Nanobody substitutions against a GyrI-like domain protein

The target was the GyrI-like small molecule binding domain-containing protein from Glaciihabitans arcticus.

Target sequence: MSMADLTLPVVAHRESEHYVGIAAKVAIADFGTETPKHFDELAAWAKDHGVQPGLEFIKYDVIDMAGVLSMVFCVVTESAVEGDDRVVAGVLPAGDYGTTTLTGTVDEVFDATAVLVGWAKERGVEWDAADTAEGHAFVSRIERYHTGPGENPEVVEIAIKTR

Starting nanobody, numbered sequentially along the chain: QVQLVESGGGLVQAGGSLRLSCAASGITFEYTVVAWYRQDPGKQRALVARIFSSGSTDYDDSVKGRFTISRDNAKNTVHLQMNSLKPEDTAVYYCNAFNAFYLGSYWGQGTQVTVSS

The predicted pose of the binder on its target:
């Protein structure tokens, strides 16, 4: 990994958080092109509905073994916000998360995730996830962006809820 | 179903070269960390070389300068170029892949490398 900086992985308690987001099914091959579209759409929706957005994050709900991602492209909200037919509202659960923060580039996020998971496996950490008919489902797995698009270095927080 | 198939092993004289290949089906190597491990009889598998999805590489000290790991995402393959081979390099070599989306780790069945003096 040519990482500029990766915080030491930890298991840390996180409080619950409100969010709104756009749910989508995205093929792995299309991940890079689809992500900006959904965040742009959500930003427009938030503006139109008077919602003050917090930090953007991706929530990975179900990973199909054929390579289709059931994802939610989200922003944090300070309080509960009502969604509609297009935008879902939700709460990230409180609890313990395996977490690390990358300072580098977004294309290094998946390598940083590999480091976190390798660290967790050696320590006997189990993710709050399960195999289902639709794929590998996560209770709460997120990538949170602390920097804007195109900023260098980028700061990306990776957190996966443990059992 | 995910399968990793190693090839390119065999018998070679000391000082010679081999090129190992790992081909995947059921997943793509894009967004994966791929590694070669070796296993000696009665021992745990040991990391030889690793290539991250970003292209960054990591090598065991004993093979630095002699082995080169590379990936070809278009062909869904990873290679280990093994140069200046020594009898001590004799082992079964395994391809391992970790996919950051699935959080899944997969192993091939191994390929034998034998280096004669």

Every structure and binding outcome here is a prediction from a modeled interface, and none was measured.

Round 1 tried L103I in CDR3, where the leucine rested against the target's V117, F138 and R141. Predicted affinity (L103I): a decline from the baseline, which was still the starting nanobody. The variant could not be placed reliably on the target. Isoleucine is just as hydrophobic but branches closer to the backbone, so the problem was probably shape.

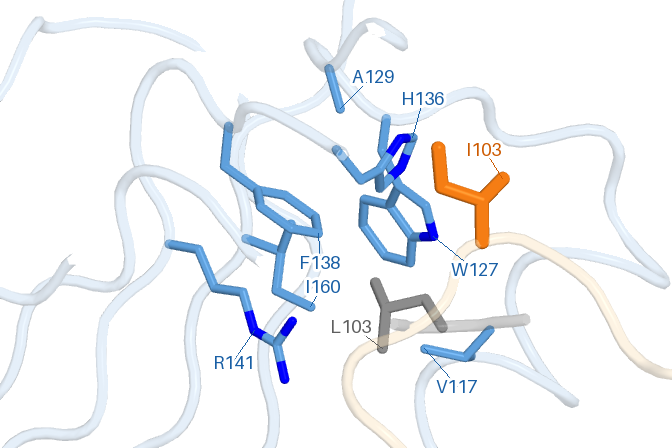
L103I laid onto the earlier pose near target V117, F138 and R141, with the old side chain gray, the new one orange and target residues blue. Only one of the repeated predictions is pictured each time, with dashes for its possible hydrogen bonds; only those that persist from model to model count as bonds in the text.

Round 2 combined S56A and Y102R. S56 in CDR2 grazed the target's M1 and S2, while Y102 in CDR3 lay against target I63 and M65 and hydrogen-bonded to the M65 backbone. Honestly, the double mutant looked like a step backward in predicted binding. Its pose was uncertain. A charged arginine may suit that nonpolar patch poorly, though neither substitution was tested alone.

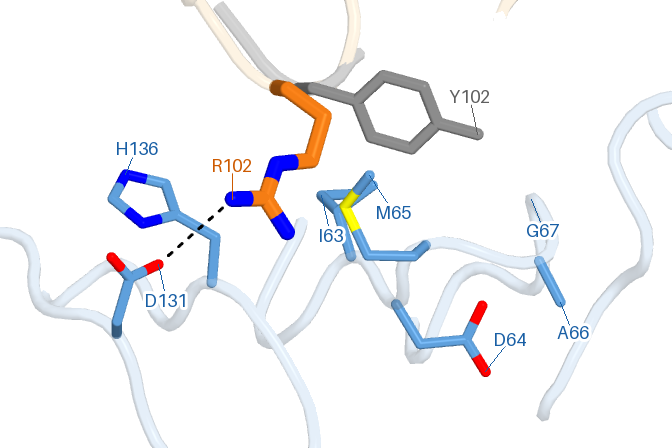
Y102R near target I63, D64 and M65.

Round 3 changed the same tyrosine alone, with Y102Q. Y102Q vs. the baseline: predicted to be weaker. No dependable pose emerged. Glutamine can form hydrogen bonds, but it lacks the broad ring that had covered the target's I63 and M65, which may have been the greater loss.

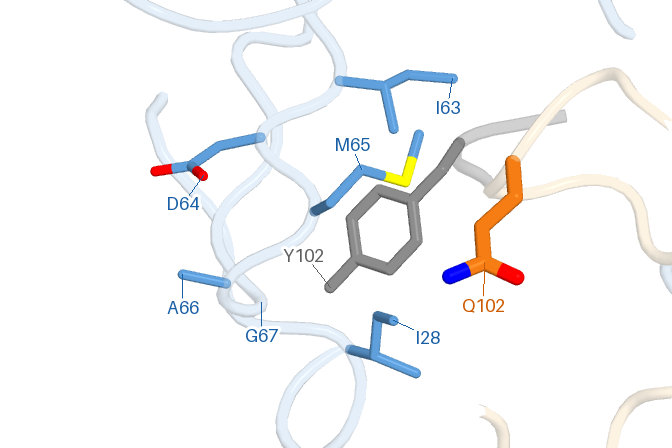
Y102Q near target I63, D64 and M65.

Round 4 tried F52Y in CDR2, where the phenylalanine leaned on the target's helical D111. Computed affinity (F52Y): down from the baseline. The model did not settle on a placement. Only a hydroxyl had been added, perhaps where there was no good partner for it, but the contacts did not explain the result.

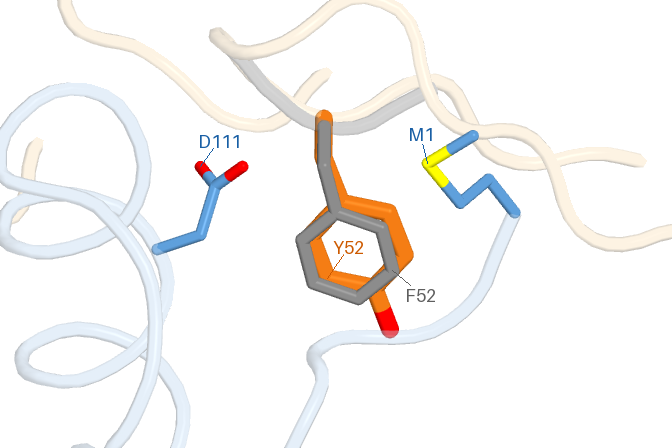
F52Y near target M1 and D111.

Round 5 replaced that same ring beside target D111 with threonine. Honestly, the F52T mutant looked like a setback for predicted binding. Its pose was also unreliable. A small polar residue presumably gave up the surface that phenylalanine had presented to the helix.

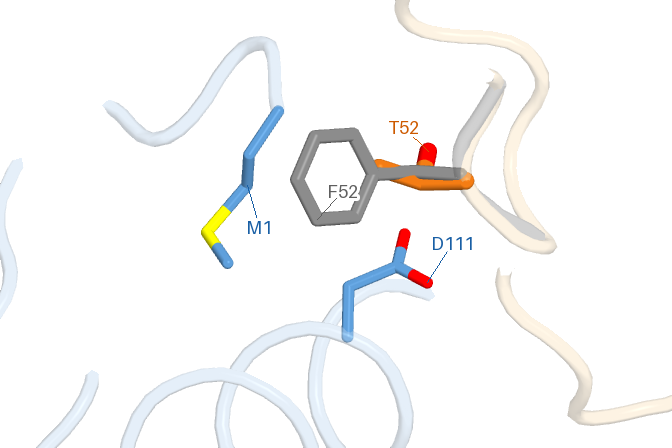
F52T laid onto the earlier pose near target M1 and D111.

Round 6 combined Y31L, L103A and Y106I. Y31 in CDR1 touched the target's I28 and F110, L103 touched its V117, F138 and R141, and Y106 in CDR3 had no consistent partner. The triple mutant vs. the baseline: weaker in the prediction. No trustworthy complex resulted. Shrinking the side chains at 31 and 103 could have left gaps, but their effects could not be separated.

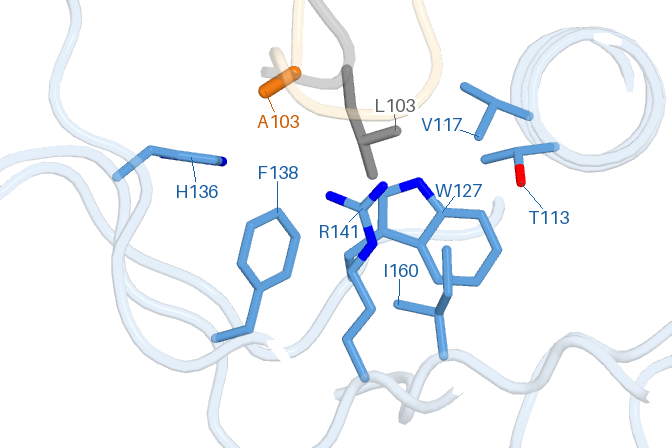
L103A laid onto the earlier pose near target V117, F138 and R141.

Round 7 paired S53I and S54T in CDR2. Both serines hydrogen-bonded to the target's D111 through backbone and side chain. Predicted affinity (S53I, S54T): an improvement, and the pair entered the baseline. I53 kept the backbone bond and traded the side-chain bond for close contact with target F110 and D111. T54 retained both kinds of bond and reached target E108. Elsewhere, the backbone of binder Y102 gained a hydrogen bond to target H136, while binder Y31 lost target F110 and binder F101 lost target Y60. The pair probably helped by burying more surface while preserving most of the bonding to D111.

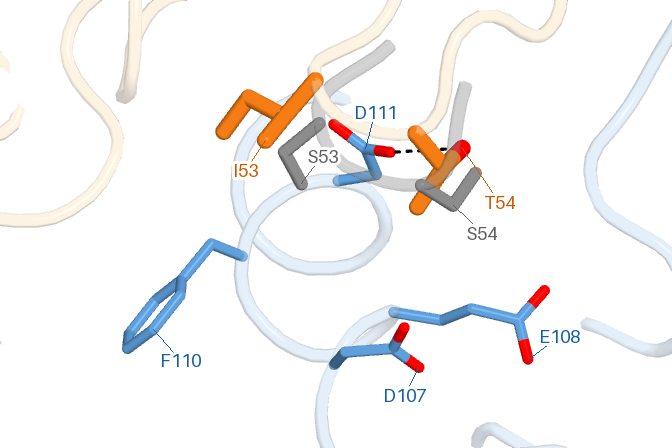
S53I and S54T near target E108, F110 and D111.

Round 8 made F98W, F101V and Y102N in CDR3. F98 sat against the target's A114 and V117. F101 met target I28, I63 and F110, with a backbone hydrogen bond to R141. Y102 lay along target I63, D64 and M65, bonding to M65 and H136. Honestly, this mutant looked like a large step backward in modeled binding. It had no credible pose. Removing neighboring rings while enlarging another may have spoiled the fit of the whole loop.

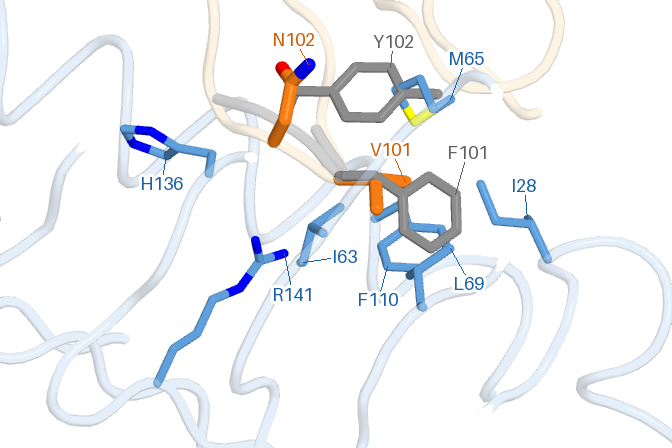
F101V and Y102N near target I28, I63, M65 and F110.

Round 9 combined T57A, D58Y and F101V. T57 and D58 in CDR2 made no lasting target contact, whereas F101 sat among the target's I28, I63 and F110. This trio vs. the baseline: predicted to be much weaker. Placement was again uncertain. F101V was shared with the previous round, suggesting that valine was too short for this site, although it was never tried alone.

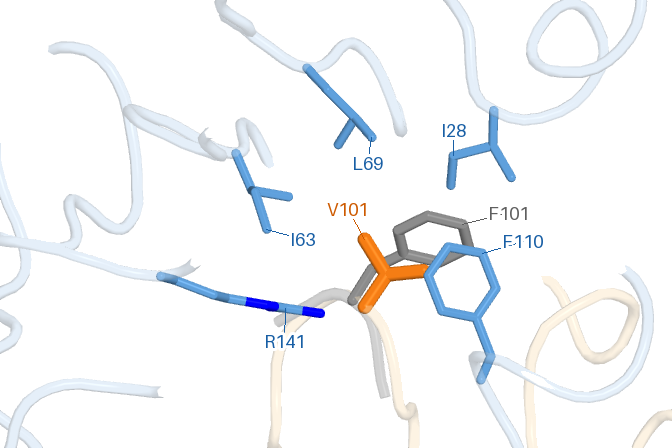
F101V near target I28, I63 and F110.

Round 10 tried S105E in CDR3, where the serine only brushed the target's helical K121. Computed affinity (S105E): a large improvement, carried into the baseline. E105 formed a salt bridge with K121, the likely source of the gain, since glutamate has both the reach and the negative charge that serine lacks. Binder Y31 regained target F110, while binder V33 lost target A114 and binder Y102 lost its bond to target H136.

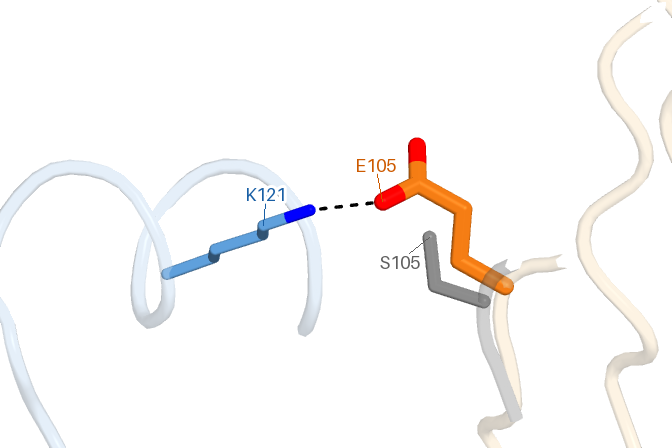
S105E beside target K121.

Round 11 tried A100V in CDR3. The alanine touched the target's F110, and its backbone hydrogen-bonded to target R141. Honestly, the A100V mutant looked like an improvement in predicted binding, and it became the baseline. V100 kept both interactions, and binder T54 gained close contact with target D111. The extra methyl groups probably filled the space beside F110 more snugly.

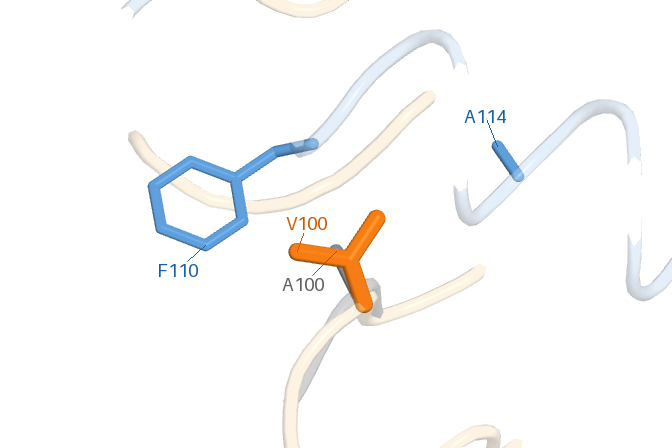
A100V near target F110 and A114.

Round 12 tried F101L. In this baseline the ring contacted the target's I28, Y60, L69 and F110, with its backbone bonded to R141. F101L vs. the baseline: predicted to be about equivalent, so phenylalanine stayed. Leucine kept I28, F110 and the backbone bond, and touched target I63 in place of Y60 and L69. Binder T28 lost contact with target I28. The site seemed to need hydrophobic bulk, but not necessarily a ring.

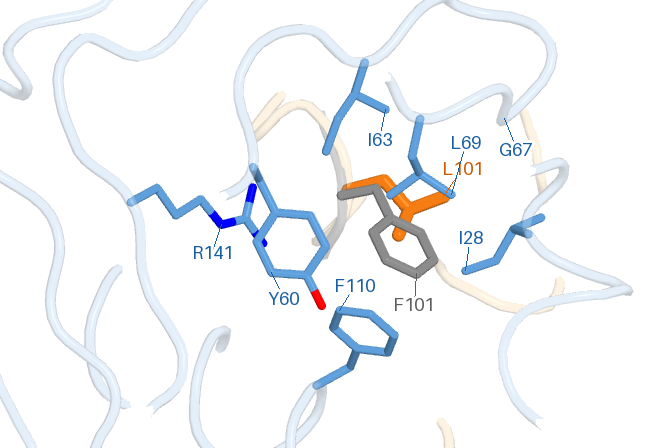
F101L near target I28, Y60, I63, L69 and F110.

Round 13 paired T54W and Y102N. T54 contacted the target's E108 and D111, bonding to D111 through backbone and side chain, and Y102 rested on target I63 and M65. Predicted affinity (T54W, Y102N): a decline from the baseline. W54 touched target M1 and E108 and kept the backbone bond, but the side-chain bond was gone. N102 kept I63 and exchanged M65 for target H136. Among other shifts, binder I53 moved from target F110 toward D111. Losing either the threonine hydroxyl or the tyrosine ring could account for the drop.

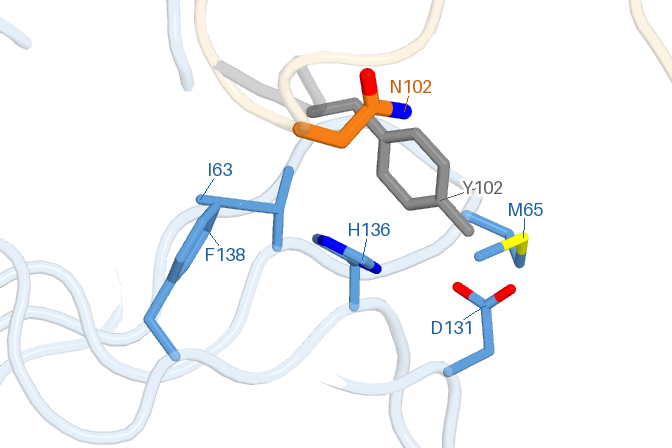
Y102N near target I63, M65 and H136.

Round 14 combined F52Y, I53Y and F101S. F52 touched the target's D111 and V115, I53 touched its F110 and bonded to D111, and F101 occupied the site formed by target I28, Y60, L69 and F110. Honestly, this mutant looked like a major setback for computed binding. No convincing pose was found. Serine would probably leave that hydrophobic site unfilled, but F52Y had already fared poorly alone, and I53Y may have contributed too.

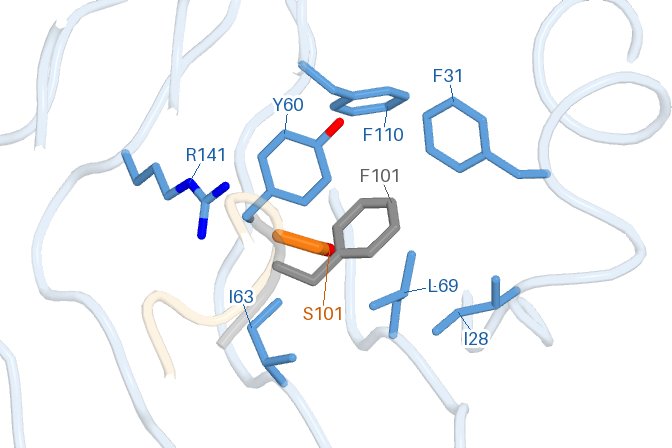
F101S laid onto the earlier pose near target I28, Y60, L69 and F110.

Round 15 tried Y102L, replacing the ring that lay on the target's I63 and M65. Y102L vs. the baseline: predicted to be weaker. Leucine touched the same residues, though binder T28 lost target I28. The contacts alone did not explain the decline. Together with the earlier variants at 102, it suggested that a flat aromatic face suited this patch better than hydrophobicity alone.

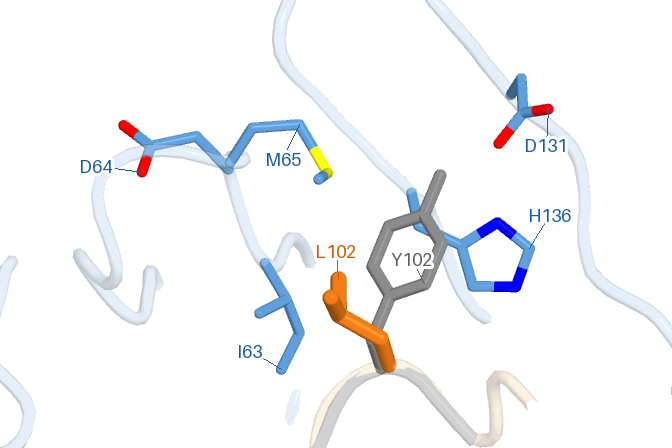
Y102L near target I63 and M65.

Round 16 combined S56V, F98L and F101L. S56 hydrogen-bonded to the backbone of the target's M1, F98 met target A114 and V117, and F101 still contacted target I28, Y60, L69 and F110. Modeled affinity (S56V, F98L, F101L): an improvement, and all three joined the baseline. V56 traded the hydrogen bond for nonpolar contact with target M1 and M3. L98 kept A114 and V117, and L101 sat as in round 12. Binder V33 regained target A114 and binder E105 drew against target K121, while binder T28 lost target I28. Since F101L alone had been neutral, the gain probably came from the other substitutions or from the combination.

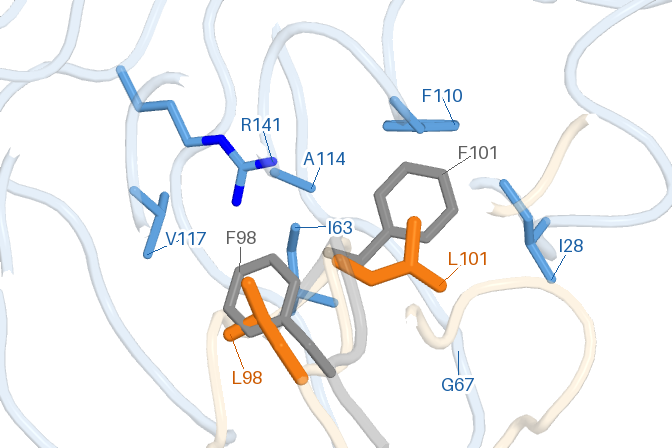
F98L and F101L near target I28, I63, F110, A114 and V117.

Round 17 paired F52W and Y102F. F52 contacted the target's D111, A114 and V115, and Y102 its I63 and M65. Honestly, the double mutant looked like a wash in the prediction, and the baseline stood. W52 kept D111 and V115 but not A114, while F102 kept its partners and added target H136. Binder V100 gained target T113, and binder L103 gained target W127 and I160. However, binder L98 lost target A114 and V117, and binder L101 lost target F110. These shifts may have canceled out, and the tyrosine hydroxyl at 102 seemed dispensable in this pairing.

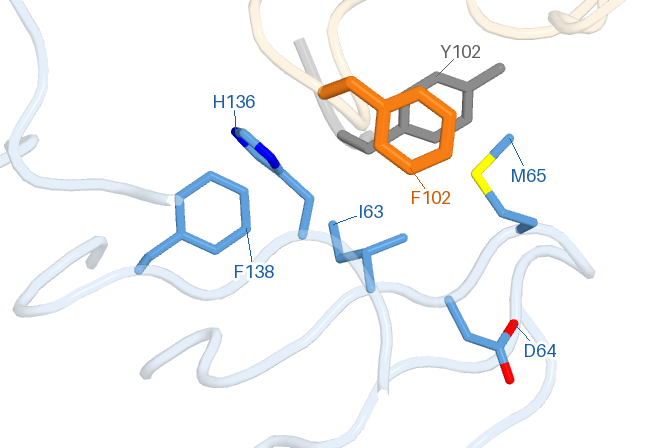
Y102F near target I63, M65 and H136.

Round 18 tried L101R. The leucine sat among the target's I28, I63 and F110, with its backbone bonded to R141. L101R vs. the baseline: predicted to be far weaker. The variant could not be positioned with any certainty. Burying a positive charge in a hydrophobic site, close to the target's own R141, was the likely cost.

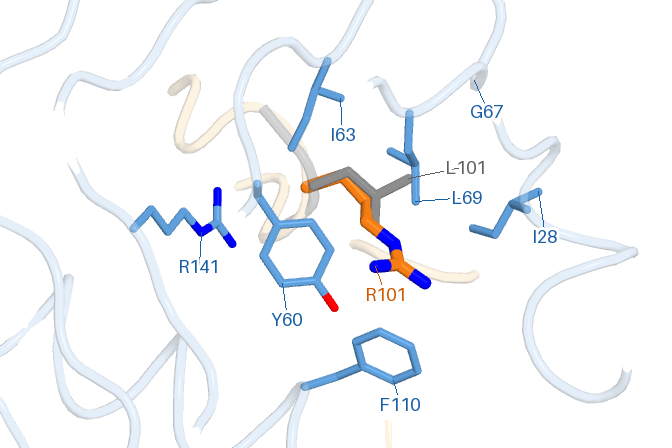
L101R near target I28, I63, F110 and R141.

The best design was the baseline from round 16, carrying S53I, S54T, S56V, F98L, A100V, F101L and S105E. It had a confidently modeled interface and was predicted to bind far better than the starting nanobody.

Final sequence: QVQLVESGGGLVQAGGSLRLSCAASGITFEYTVVAWYRQDPGKQRALVARIFITGVTDYDDSVKGRFTISRDNAKNTVHLQMNSLKPEDTAVYYCNALNVLYLGEYWGQGTQVTVSS

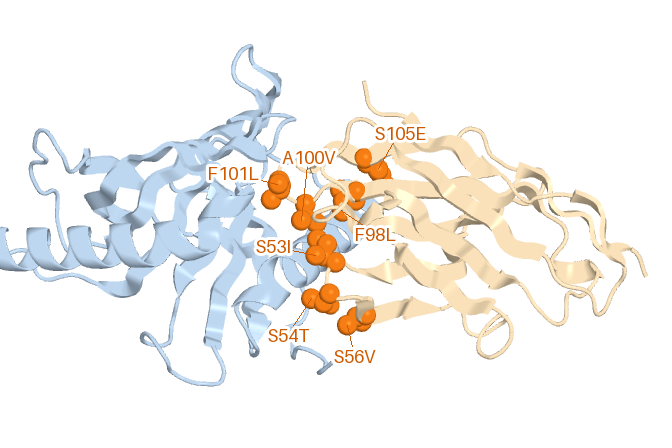
The final complex, with the target pale blue, the binder pale orange and side chains that differ from the start shown as orange spheres.

The predictions favored a largely hydrophobic CDR3 spanning the target's helix and neighboring strands. That meant valine at binder 100 against target F110, and leucine or phenylalanine at 101 among target I28, I63 and F110, with the backbone of both positions bonded to target R141. They also favored an aromatic ring at 102 over target I63 and M65, and leucine at 103 against target V117 and F138. Leucine served at 98 beside target A114 and V117. Glutamate at 105, paired with target K121, gave the largest predicted gain from a single substitution.

In CDR2, the predictions favored phenylalanine at 52, with isoleucine at 53 and threonine at 54 preserving hydrogen bonds to target D111. Valine at 56 fitted against target M1 and M3, though its own contribution was not isolated. In CDR1, Y31 stayed against target I28 and F110. The predictions argued against charge at 101, non-aromatic residues at 102, isoleucine at 103, and tyrosine or threonine at 52. Small residues at 101 also looked unfavorable, although they were seen only in combinations.